# Reshaping a nanobody's interface with an AsnC family regulator

The starting design is a 125-residue nanobody modelled against an AsnC family transcriptional regulator.

Target sequence: MVRAYVLITATAGKALEVVERLRSSPGVIHADAITGEYDVIAEVEAEDIAGIGRLVVERVQSNGVLKTITCLAVQ

Starting nanobody: EVQLVESGGGVVQPGGSLRLSCAASGFTISRYYMYWYRQAAGIERELIAAISTRGSTDYVDSVKGRFTISRDNSENTMYLQMNSLRAEDTGLYYCARLVMYPLDHPGQFDFGLSWGQGTLVTVSS

Predicted starting complex, target first:
């Protein structure tokens, strides 16, 4: 299993909608609205790096998301 | 140069069949997650089918049992077999490749899709 953290810039006023959607998405372990440069952080998990990419494009990069940055968890 | 070229679209009656092709150049198709999307007029592109690097497939419910994604690695080509077509299947069909982009900061990535030009499918009587 591979884990990653996705830093998300949301459309103005959409951060909580994005969090709610992500919390119910398969493969998303945690999602929170956060302070600072980004609006949402999500922890995601998949079998491999390509699976992380699938989750990001299919589940994360939908309505309300302007930009994502993915950082792999080092274990 | 990476290219995806869709073909095989056309006009077909309800209940008919079409086979779409996505010819890939500049990369080995089996090394990437590959997708079919469609876009009806006035609607955002909709994911309809995916094939993994290992050949496993996944479909949205509205096309399960009617559409089959496949690939021929020797031809470097992905296919979408569309059976039992309905008026709701009308739209522009795109193939796409999952891409990982390294960002300026070390250890950070973005993921996205690299698209073909699309091929038009019209289902009408």
């Amino acid at each position: 299993m591979v884990r990653a953290y996705v830093l998300i810039t949301a459309t103005a006023g959409k951060a909580l909608e994005v969090v709610e959607r992500l919390r119910s998405s398969p493969g998303v372990i945690h999602a929170d609205a956060i302070t600072g440069e980004y609006d949402v952080i999500a922890e995601v998990e998949a079998e491999d790096i390509a699976g992380i990419g699938r989750l990001v494009v299919e589940r994360v990069q939908s309505n309300g998301v302007l930009k994502t940055i993915t950082c792999l968890a080092v274990q | 140069e990476v290219q995806l070229v869709e073909s095989g679209g056309g006009v077909v009656q309800p209940g008919g069949s079409l086979r779409l092709s996505c010819a890939a150049s500049g990369f080995t198709i089996s090394r990437y997650y590959m997708y079919w999307y469609r876009q009806a007029a006035g609607i955002e592109r909709e994911l309809i089918a995916a094939i993994s690097t290992r050949g496993s497939t996944d479909y949205v419910d509205s096309v399960k049992g009617r559409f089959t994604i496949s690939r021929d690695n020797s031809e470097n080509t992905m296919y979408l077999q569309m059976n039992s077509l309905r008026a709701e299947d009308t739209g522009l069909y795109y193939c796409a490749r999952l891409v990982m982009y390294p960002l300026d900061h070390p250890g950070q990535f973005d993921f996205g899709l690299s698209w073909g030009q699309g091929t038009l499918v019209t289902v009408s009587s």

All structures and binding outcomes here are computed, not measured. Residues are numbered sequentially along each chain, without an antibody scheme.

The nanobody sits across a helix and a strand of the target. In CDR3, Phe109 pairs its backbone with target Thr70 on the strand, Phe111 nestles among target Ile52, Gly53, Val56 and Thr70, and Leu98 rests on the helix. Binder Tyr33, Tyr35, Leu47 and Asp58 meet the helix around target Arg54 and Glu58. Each variant is made from, and compared with, the parent sequence, meaning the best design so far.

## 1. Leu98 to Asp

Taken alone, the Leu98 to Asp variant is predicted to bind far less tightly than the parent sequence. Leucine covers target Gly53 and Val57, a nonpolar patch where burying a carboxylate is probably costly. The variant cannot be placed reliably on the target, so there are no new contacts to interpret. Leu98 stays.

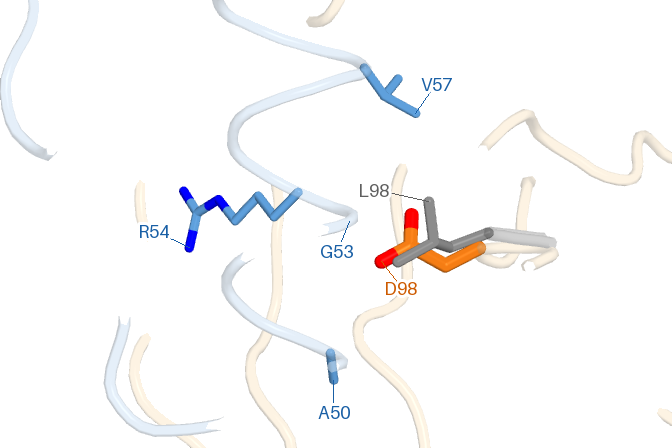
Leu98 to Asp, with the old side chain gray, the new one orange, and target Ala50, Gly53, Arg54 and Val57 blue. These views use one predicted model apiece and draw its polar contacts as dashes; some don't hold up in repeat predictions, and the text doesn't count them.

## 2. Leu98 to Pro

If the binder is given Leu98 to Pro, it is expected to bind worse. Proline keeps no lasting hold on target Gly53 or Val57. Binder Tyr33 also leaves target Ala50, and binder Asp110 loses its hydrogen bonds to target Gln61 and Thr68. Being nonpolar seems insufficient without leucine's reach or backbone freedom, and the mutation is dropped.

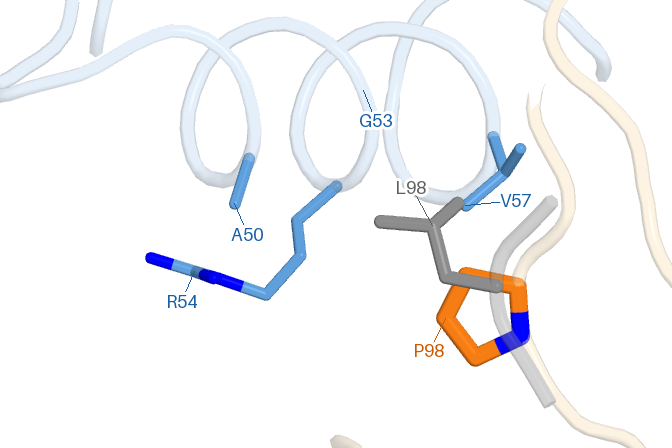
Leu98 to Pro beside target Ala50, Gly53, Arg54 and Val57.

## 3. Met100 to Ile and Phe109 to Tyr

With Met100 to Ile and Phe109 to Tyr installed, the nanobody is predicted to be a superior binder. Methionine only grazes target Ile49, whereas isoleucine settles against target Ala50. Tyrosine preserves the contacts with target Thr70 and Leu72 and adds Ile49.

Nearby, binder Gly107 gains a backbone hydrogen bond with target Leu72 and binder Phe111 reaches Ile49, although binder Gln108 leaves target Ile69. A closer fit across helix and strand may explain the gain, but neither mutation can be credited alone. Both enter the parent sequence.

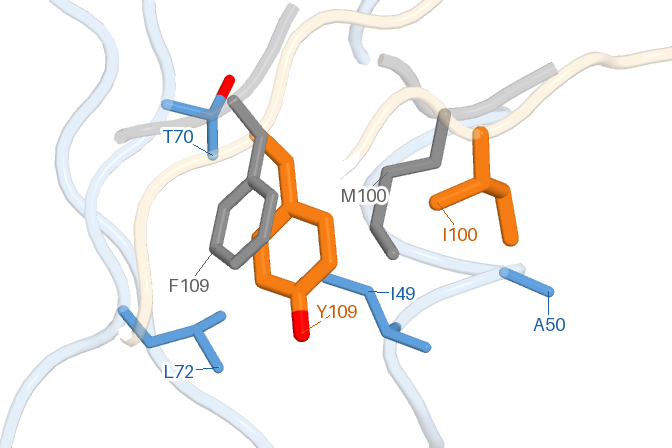
Met100 to Ile and Phe109 to Tyr with target Ile49, Ala50, Thr70 and Leu72.

## 4. Gln108 to Phe

On its own, Gln108 to Phe is predicted to loosen binding. Both side chains lie against target Cys71, so the ring finds no new partner, and the contacts do not explain the decline. Gln108 stays.

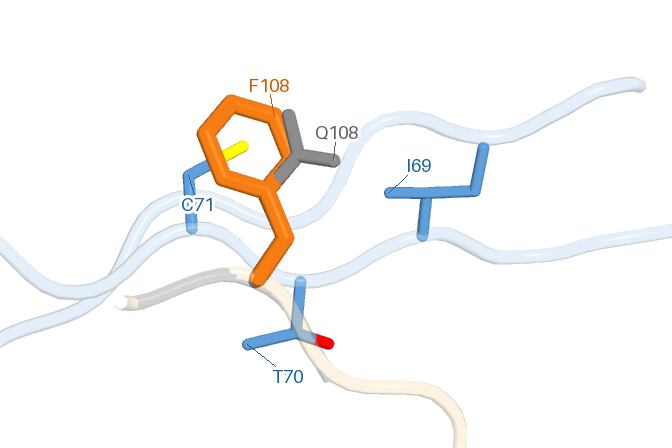
Gln108 to Phe beside target Ile69, Thr70 and Cys71.

## 5. Tyr109 to Lys and Gly112 to Arg

Given Tyr109 to Lys and Gly112 to Arg, the nanobody is expected to bind worse. Lysine retains the backbone bond to target Thr70 but gives up Ile49 and Leu72. Arginine, like glycine, only skims target Val57 and Gln61.

Binder Glu44 gains a hydrogen bond to the backbone of target Asn63, while binder Ile100 and Asp110 lose target Ala50 and Thr68, respectively. Removing the ring from a hydrophobic surface is a plausible cause, though it is not isolated here. Neither mutation is kept.

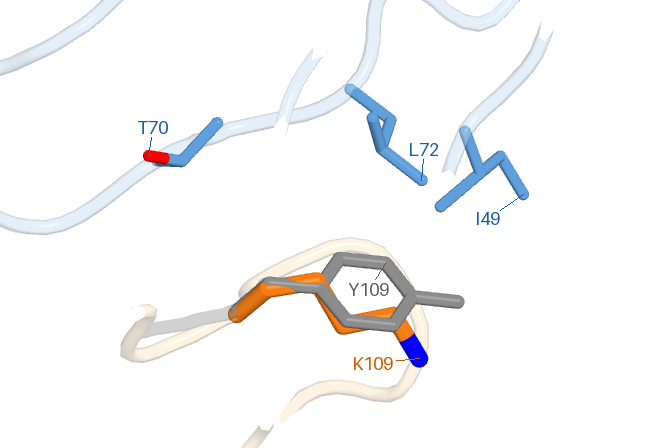
Tyr109 to Lys with target Ile49, Thr70 and Leu72.

## 6. Tyr33 to Gln

With Tyr33 to Gln in place, the nanobody is modelled as a roughly equivalent binder. In the parent sequence, this CDR1 tyrosine touches target Ala50, Gly51 and Arg54. Glutamine keeps only Arg54, suggesting that the other contacts contribute little. With no clear gain, Tyr33 stays.

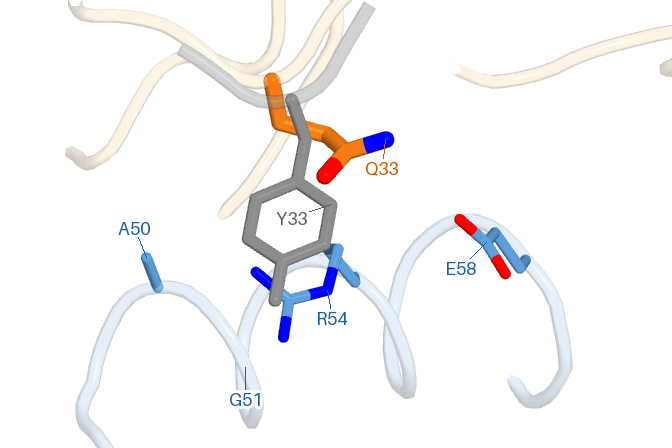
Tyr33 to Gln near target Ala50, Gly51, Arg54 and Glu58.

## 7. Ile29 to Leu and Arg54 to Asp

Taken together, the binder mutations Ile29 to Leu and Arg54 to Asp are predicted to tighten binding. Position 29 has no persistent target contact before or after. The binder's own Arg54, in CDR2, forms a salt bridge with target Glu47, which aspartate gives up without replacement.

Elsewhere, binder Ile100 gains contact with target Ile49. The benefit may therefore be indirect, perhaps through loop positioning, since the mutated residues' contacts do not account for it. Both mutations are carried forward.

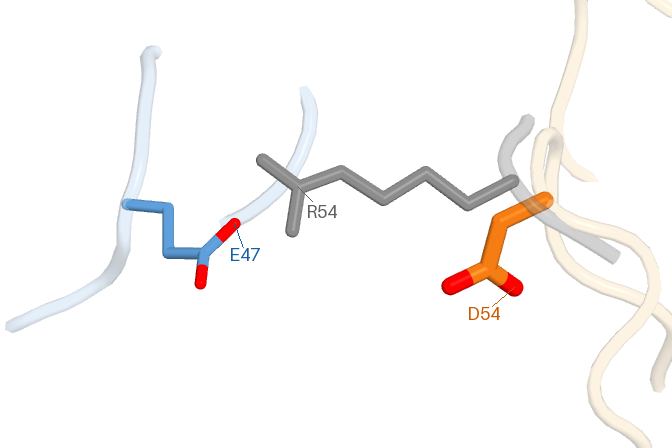
Binder Arg54 to Asp beside target Glu47.

## 8. Ile100 to Glu and Tyr109 to Phe

If the binder receives Ile100 to Glu and Tyr109 to Phe, it is expected to bind far worse. Isoleucine lies against target Ile49 and Ala50, whereas glutamate merely brushes Ile49. Phenylalanine holds target Thr70 and Leu72 but lets go of Ile49. Both changes uncover the same nonpolar patch, and one brings a charge to it, which may explain the large loss. Both are discarded.

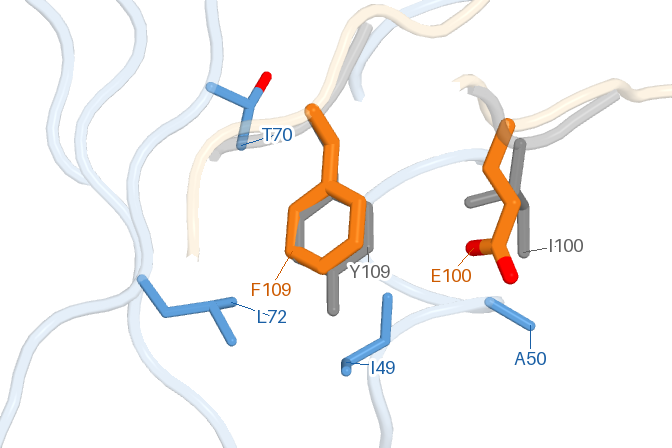
Ile100 to Glu and Tyr109 to Phe with target Ile49, Ala50, Thr70 and Leu72.

## 9. Tyr109 to Phe and Gly112 to Asn

With Tyr109 to Phe and Gly112 to Asn installed, the nanobody is predicted to be a greatly inferior binder. This time phenylalanine retains tyrosine's contacts, and asparagine stays at the fringe of target Val57 and Gln61. Binder Ile100 loses target Ile49, while binder Glu44 and Gln108 pick up target Asn63 and Ile69, respectively. These modest shifts leave so large a drop unexplained. The parent sequence stands.

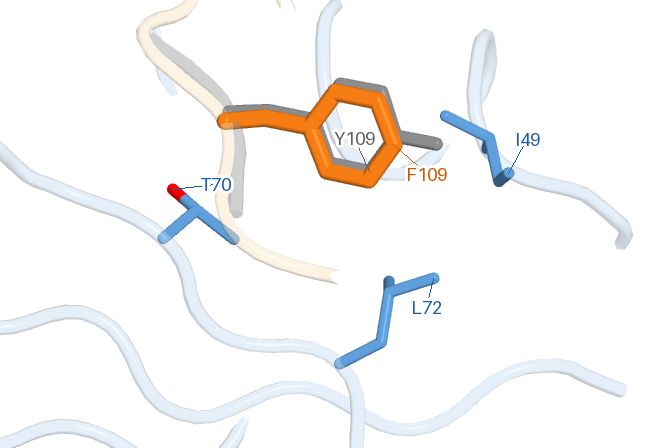
Tyr109 to Phe beside target Ile49, Thr70 and Leu72.

## 10. Tyr35 to Glu and Tyr109 to Met

As a pair, Tyr35 to Glu and Tyr109 to Met are computed to weaken binding sharply. Tyr35 leans on target Glu58 and hydrogen bonds to it. Glutamate instead forms a salt bridge with target Arg54, but sits close to the like charge of Glu58. Methionine contacts target Thr70 and Leu72 but misses Ile49.

Despite some gains elsewhere in CDR3, binder Ile100 leaves the helix and binder Gly107 loses its backbone bond to Leu72. Charge repulsion and a displaced loop could both contribute. Neither mutation is kept.

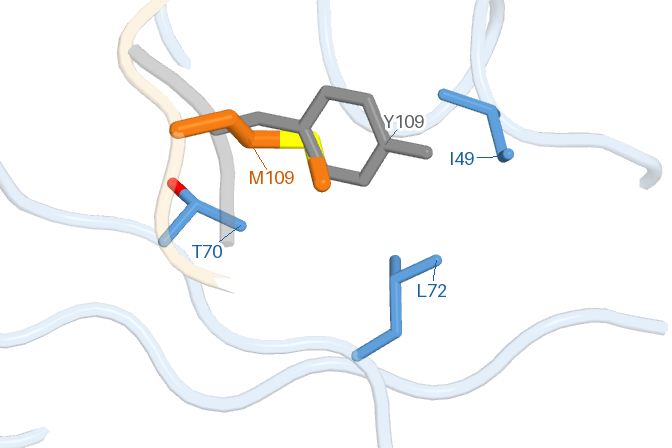
Tyr109 to Met with target Ile49, Thr70 and Leu72.

## 11. Ser52 to Lys and Leu113 to Ile

If the binder is given Ser52 to Lys and Leu113 to Ile, it is expected to bind much worse. Serine lightly touches target Arg54, and lysine finds no stable partner. Isoleucine meets target Val57 just as leucine does. However, binder Tyr35 loses its whole hold on target Glu58, and binder Ile100 slips off target Ile49. Either a positive charge near the target's arginine or the altered branching at 113 might disturb the fit. Both mutations are dropped.

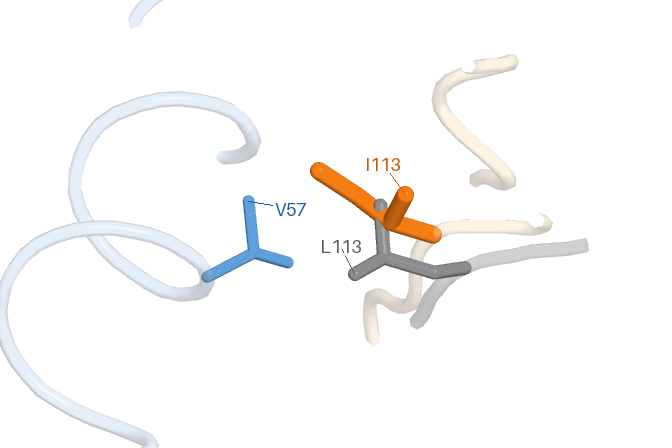
Leu113 to Ile beside target Val57.

## 12. Asp58 to Tyr and Gly107 to Tyr

Carrying Asp58 to Tyr and Gly107 to Tyr, the nanobody is predicted to be a far poorer binder. Binder position 58 makes no lasting target contact in either parent or variant. Tyr107 keeps the backbone bond with target Leu72 and adds contact with Leu72 and Val74, while binder Tyr33 loses target Ala50. The contacts do not explain the loss, although replacing a flexible glycine could strain the loop. The parent sequence is unchanged.

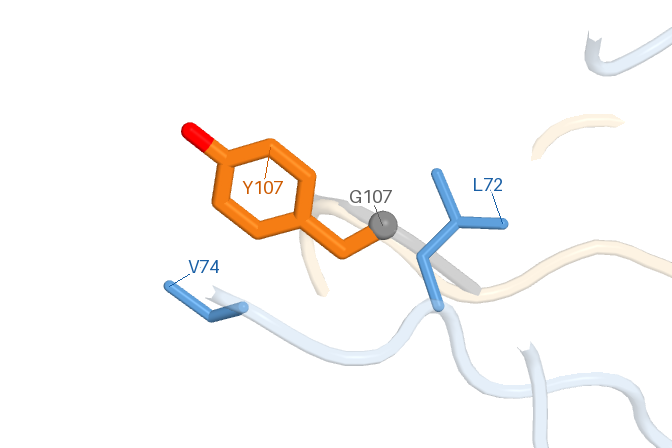
Gly107 to Tyr with target Leu72 and Val74.

## 13. Gly112 to Tyr

Taken alone, the Gly112 to Tyr variant is predicted to bind more tightly than the parent sequence. Despite its size, tyrosine still only skirts target Val57 and Gln61. Binder Leu98 gains target Arg54, while binder Tyr33 and Ile100 lose target Ala50 and Ile49, respectively. The ring may help seat CDR3, but the contacts give no clear reason. Tyr112 joins the parent sequence.

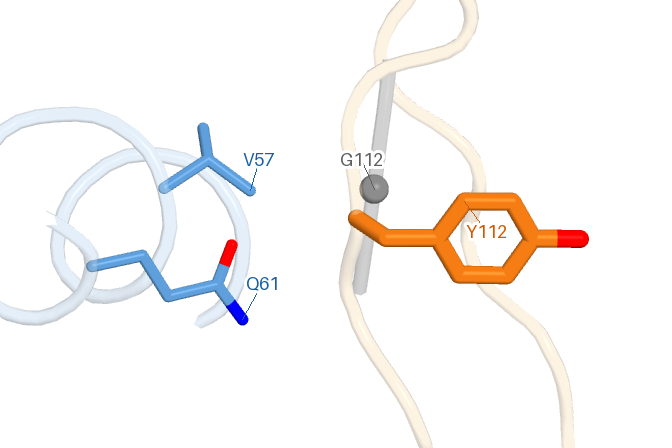
Gly112 to Tyr near target Val57 and Gln61.

## 14. Asp54 to Lys and Tyr101 to Glu

Given Asp54 to Lys and Tyr101 to Glu, the nanobody is expected to bind about as well as before. Neither position engages the target consistently, with either side chain. Tolerance of this charge reversal suggests that binder position 54 does not specifically need an acid, although the two mutations could offset each other. Neither is adopted.

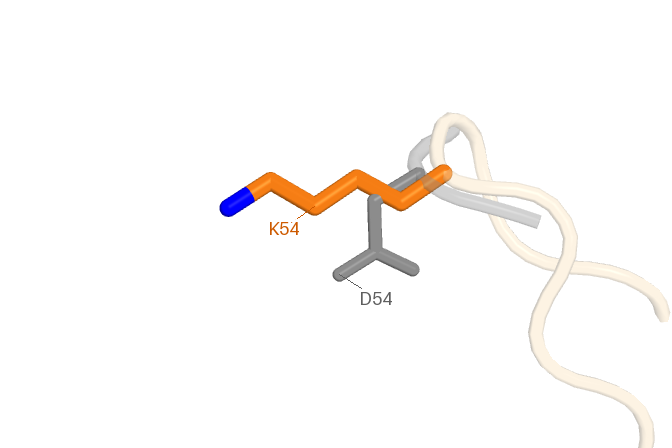
Binder Asp54 to Lys, with no target residue near enough to draw.

## 15. Tyr109 to Arg

With Tyr109 to Arg installed, the nanobody is modelled as an inferior binder. The backbone bond to target Thr70 survives, but contact with target Ile49 and Leu72 disappears, as it does with lysine. Because this mutation comes alone, it more directly suggests that backbone pairing needs support from a side chain covering those hydrophobic residues. Tyr109 stays.

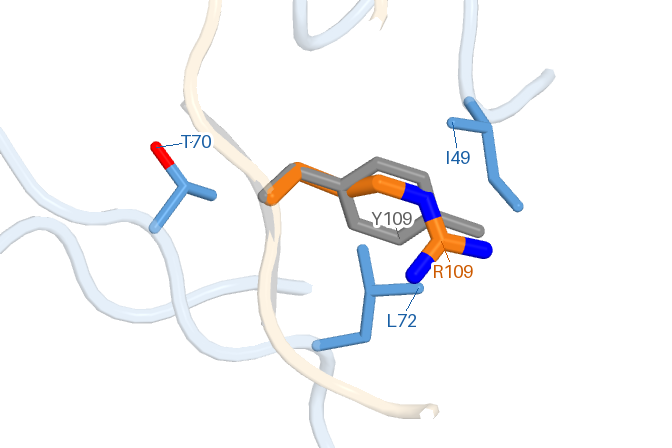
Tyr109 to Arg beside target Ile49, Thr70 and Leu72.

## 16. Gln108 to Tyr and Phe111 to Asn

Together, Gln108 to Tyr and Phe111 to Asn are predicted to make binding far weaker. Position 108 still touches target Cys71. Asn111 retains target Gly53, Val56 and the backbone bond to Gln61, and it hydrogen bonds to Thr70, but it no longer reaches Ile49 or Ile52. A polar bond probably cannot replace a ring filling this largely nonpolar site. Some loss may also come from position 108, where phenylalanine alone is unfavorable. Both mutations are discarded.

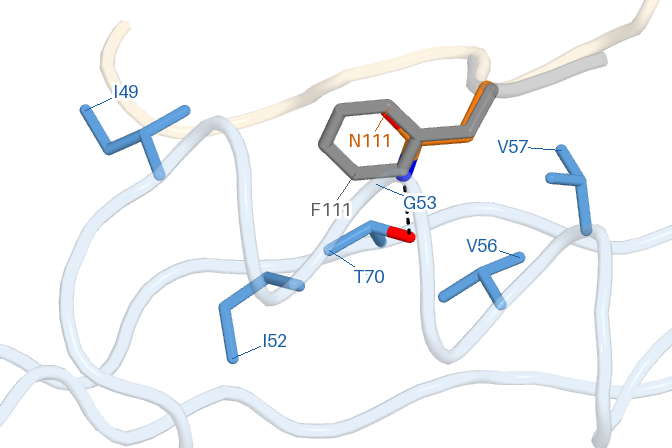
Phe111 to Asn among target Ile49, Ile52, Gly53, Val56, Val57 and Thr70.

## 17. Leu98 to Gln and Leu113 to Tyr

If the binder takes Leu98 to Gln and Leu113 to Tyr, it is expected to bind far worse. Glutamine abandons target Gly53, Arg54 and Val57 for Ala50, hydrogen bonding to its backbone. Tyr113 remains against Val57.

CDR1 changes partners too: Tyr33 moves from target Arg54 to Ala50, and Tyr35 from target Glu58 to Arg54. This suggests a less favorable seating along the helix, which either mutation could cause. Neither is kept.

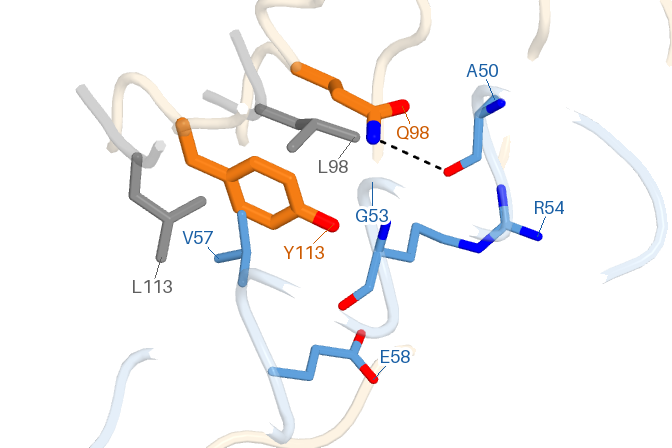
Leu98 to Gln and Leu113 to Tyr with target Ala50, Gly53, Arg54, Val57 and Glu58.

## 18. Tyr33 to Met

With Tyr33 to Met in place, the nanobody is predicted to be a comparable binder. Methionine lies along target Arg54, as tyrosine does. That arginine gains a salt bridge with binder Asp58 and loses contact with binder Leu98. As with glutamine, the ring at position 33 appears dispensable. The parent sequence is retained.

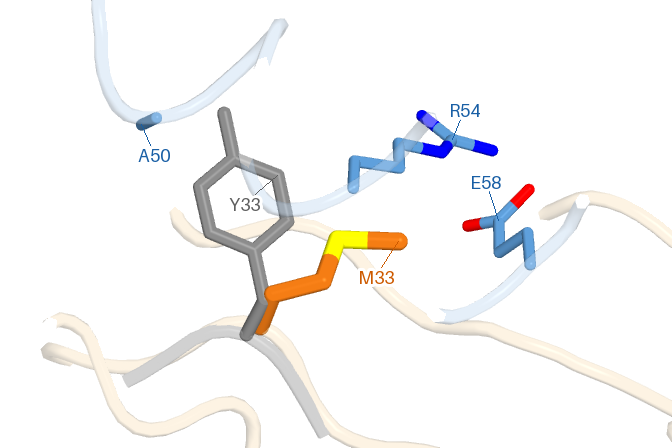
Tyr33 to Met near target Ala50, Arg54 and Glu58.

## The resulting design

The best design overall is variant 13, which carries Ile29 to Leu, Arg54 to Asp, Met100 to Ile, Phe109 to Tyr and Gly112 to Tyr. It is predicted to bind far better than the starting nanobody, and its interface is modelled with confidence.

Final sequence: EVQLVESGGGVVQPGGSLRLSCAASGFTLSRYYMYWYRQAAGIERELIAAISTDGSTDYVDSVKGRFTISRDNSENTMYLQMNSLRAEDTGLYYCARLVIYPLDHPGQYDFYLSWGQGTLVTVSS

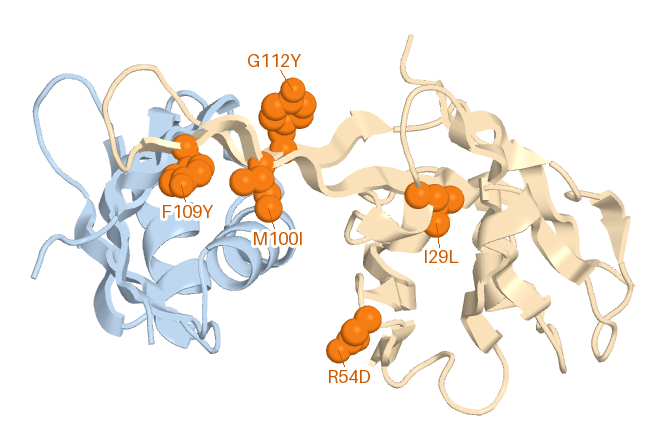
The whole final complex, with the target pale blue, the binder pale orange and side chains that differ from the start as orange spheres.

## What this target wants from a binder

The predictions favor a CDR3 that pairs with the target's strand while covering the nonpolar face of its helix. The backbones of binder Gly107 and Tyr109 bond to target Leu72 and Thr70, and the Tyr109 ring spans target Ile49 and Leu72. Binder Phe111 supplies another ring between helix and strand. Aliphatic side chains complete the cover, with Leu98 over target Gly53 and Val57, Ile100 on Ala50, and Leu113 on Val57.

At the edges, the predictions favor a neutral hydrogen bond donor, Tyr35, facing target Glu58, along with glutamine at binder position 108 and tyrosine at 112. Binder position 33 accepts tyrosine, glutamine or methionine against target Arg54.

They disfavor aspartate or proline at binder position 98, an aromatic ring at 108 and positive charge at 109. On the less certain evidence of paired mutations, they also argue against acids at 35 or 100, a small polar residue at 111, and changes that pull Tyr35 away from target Glu58.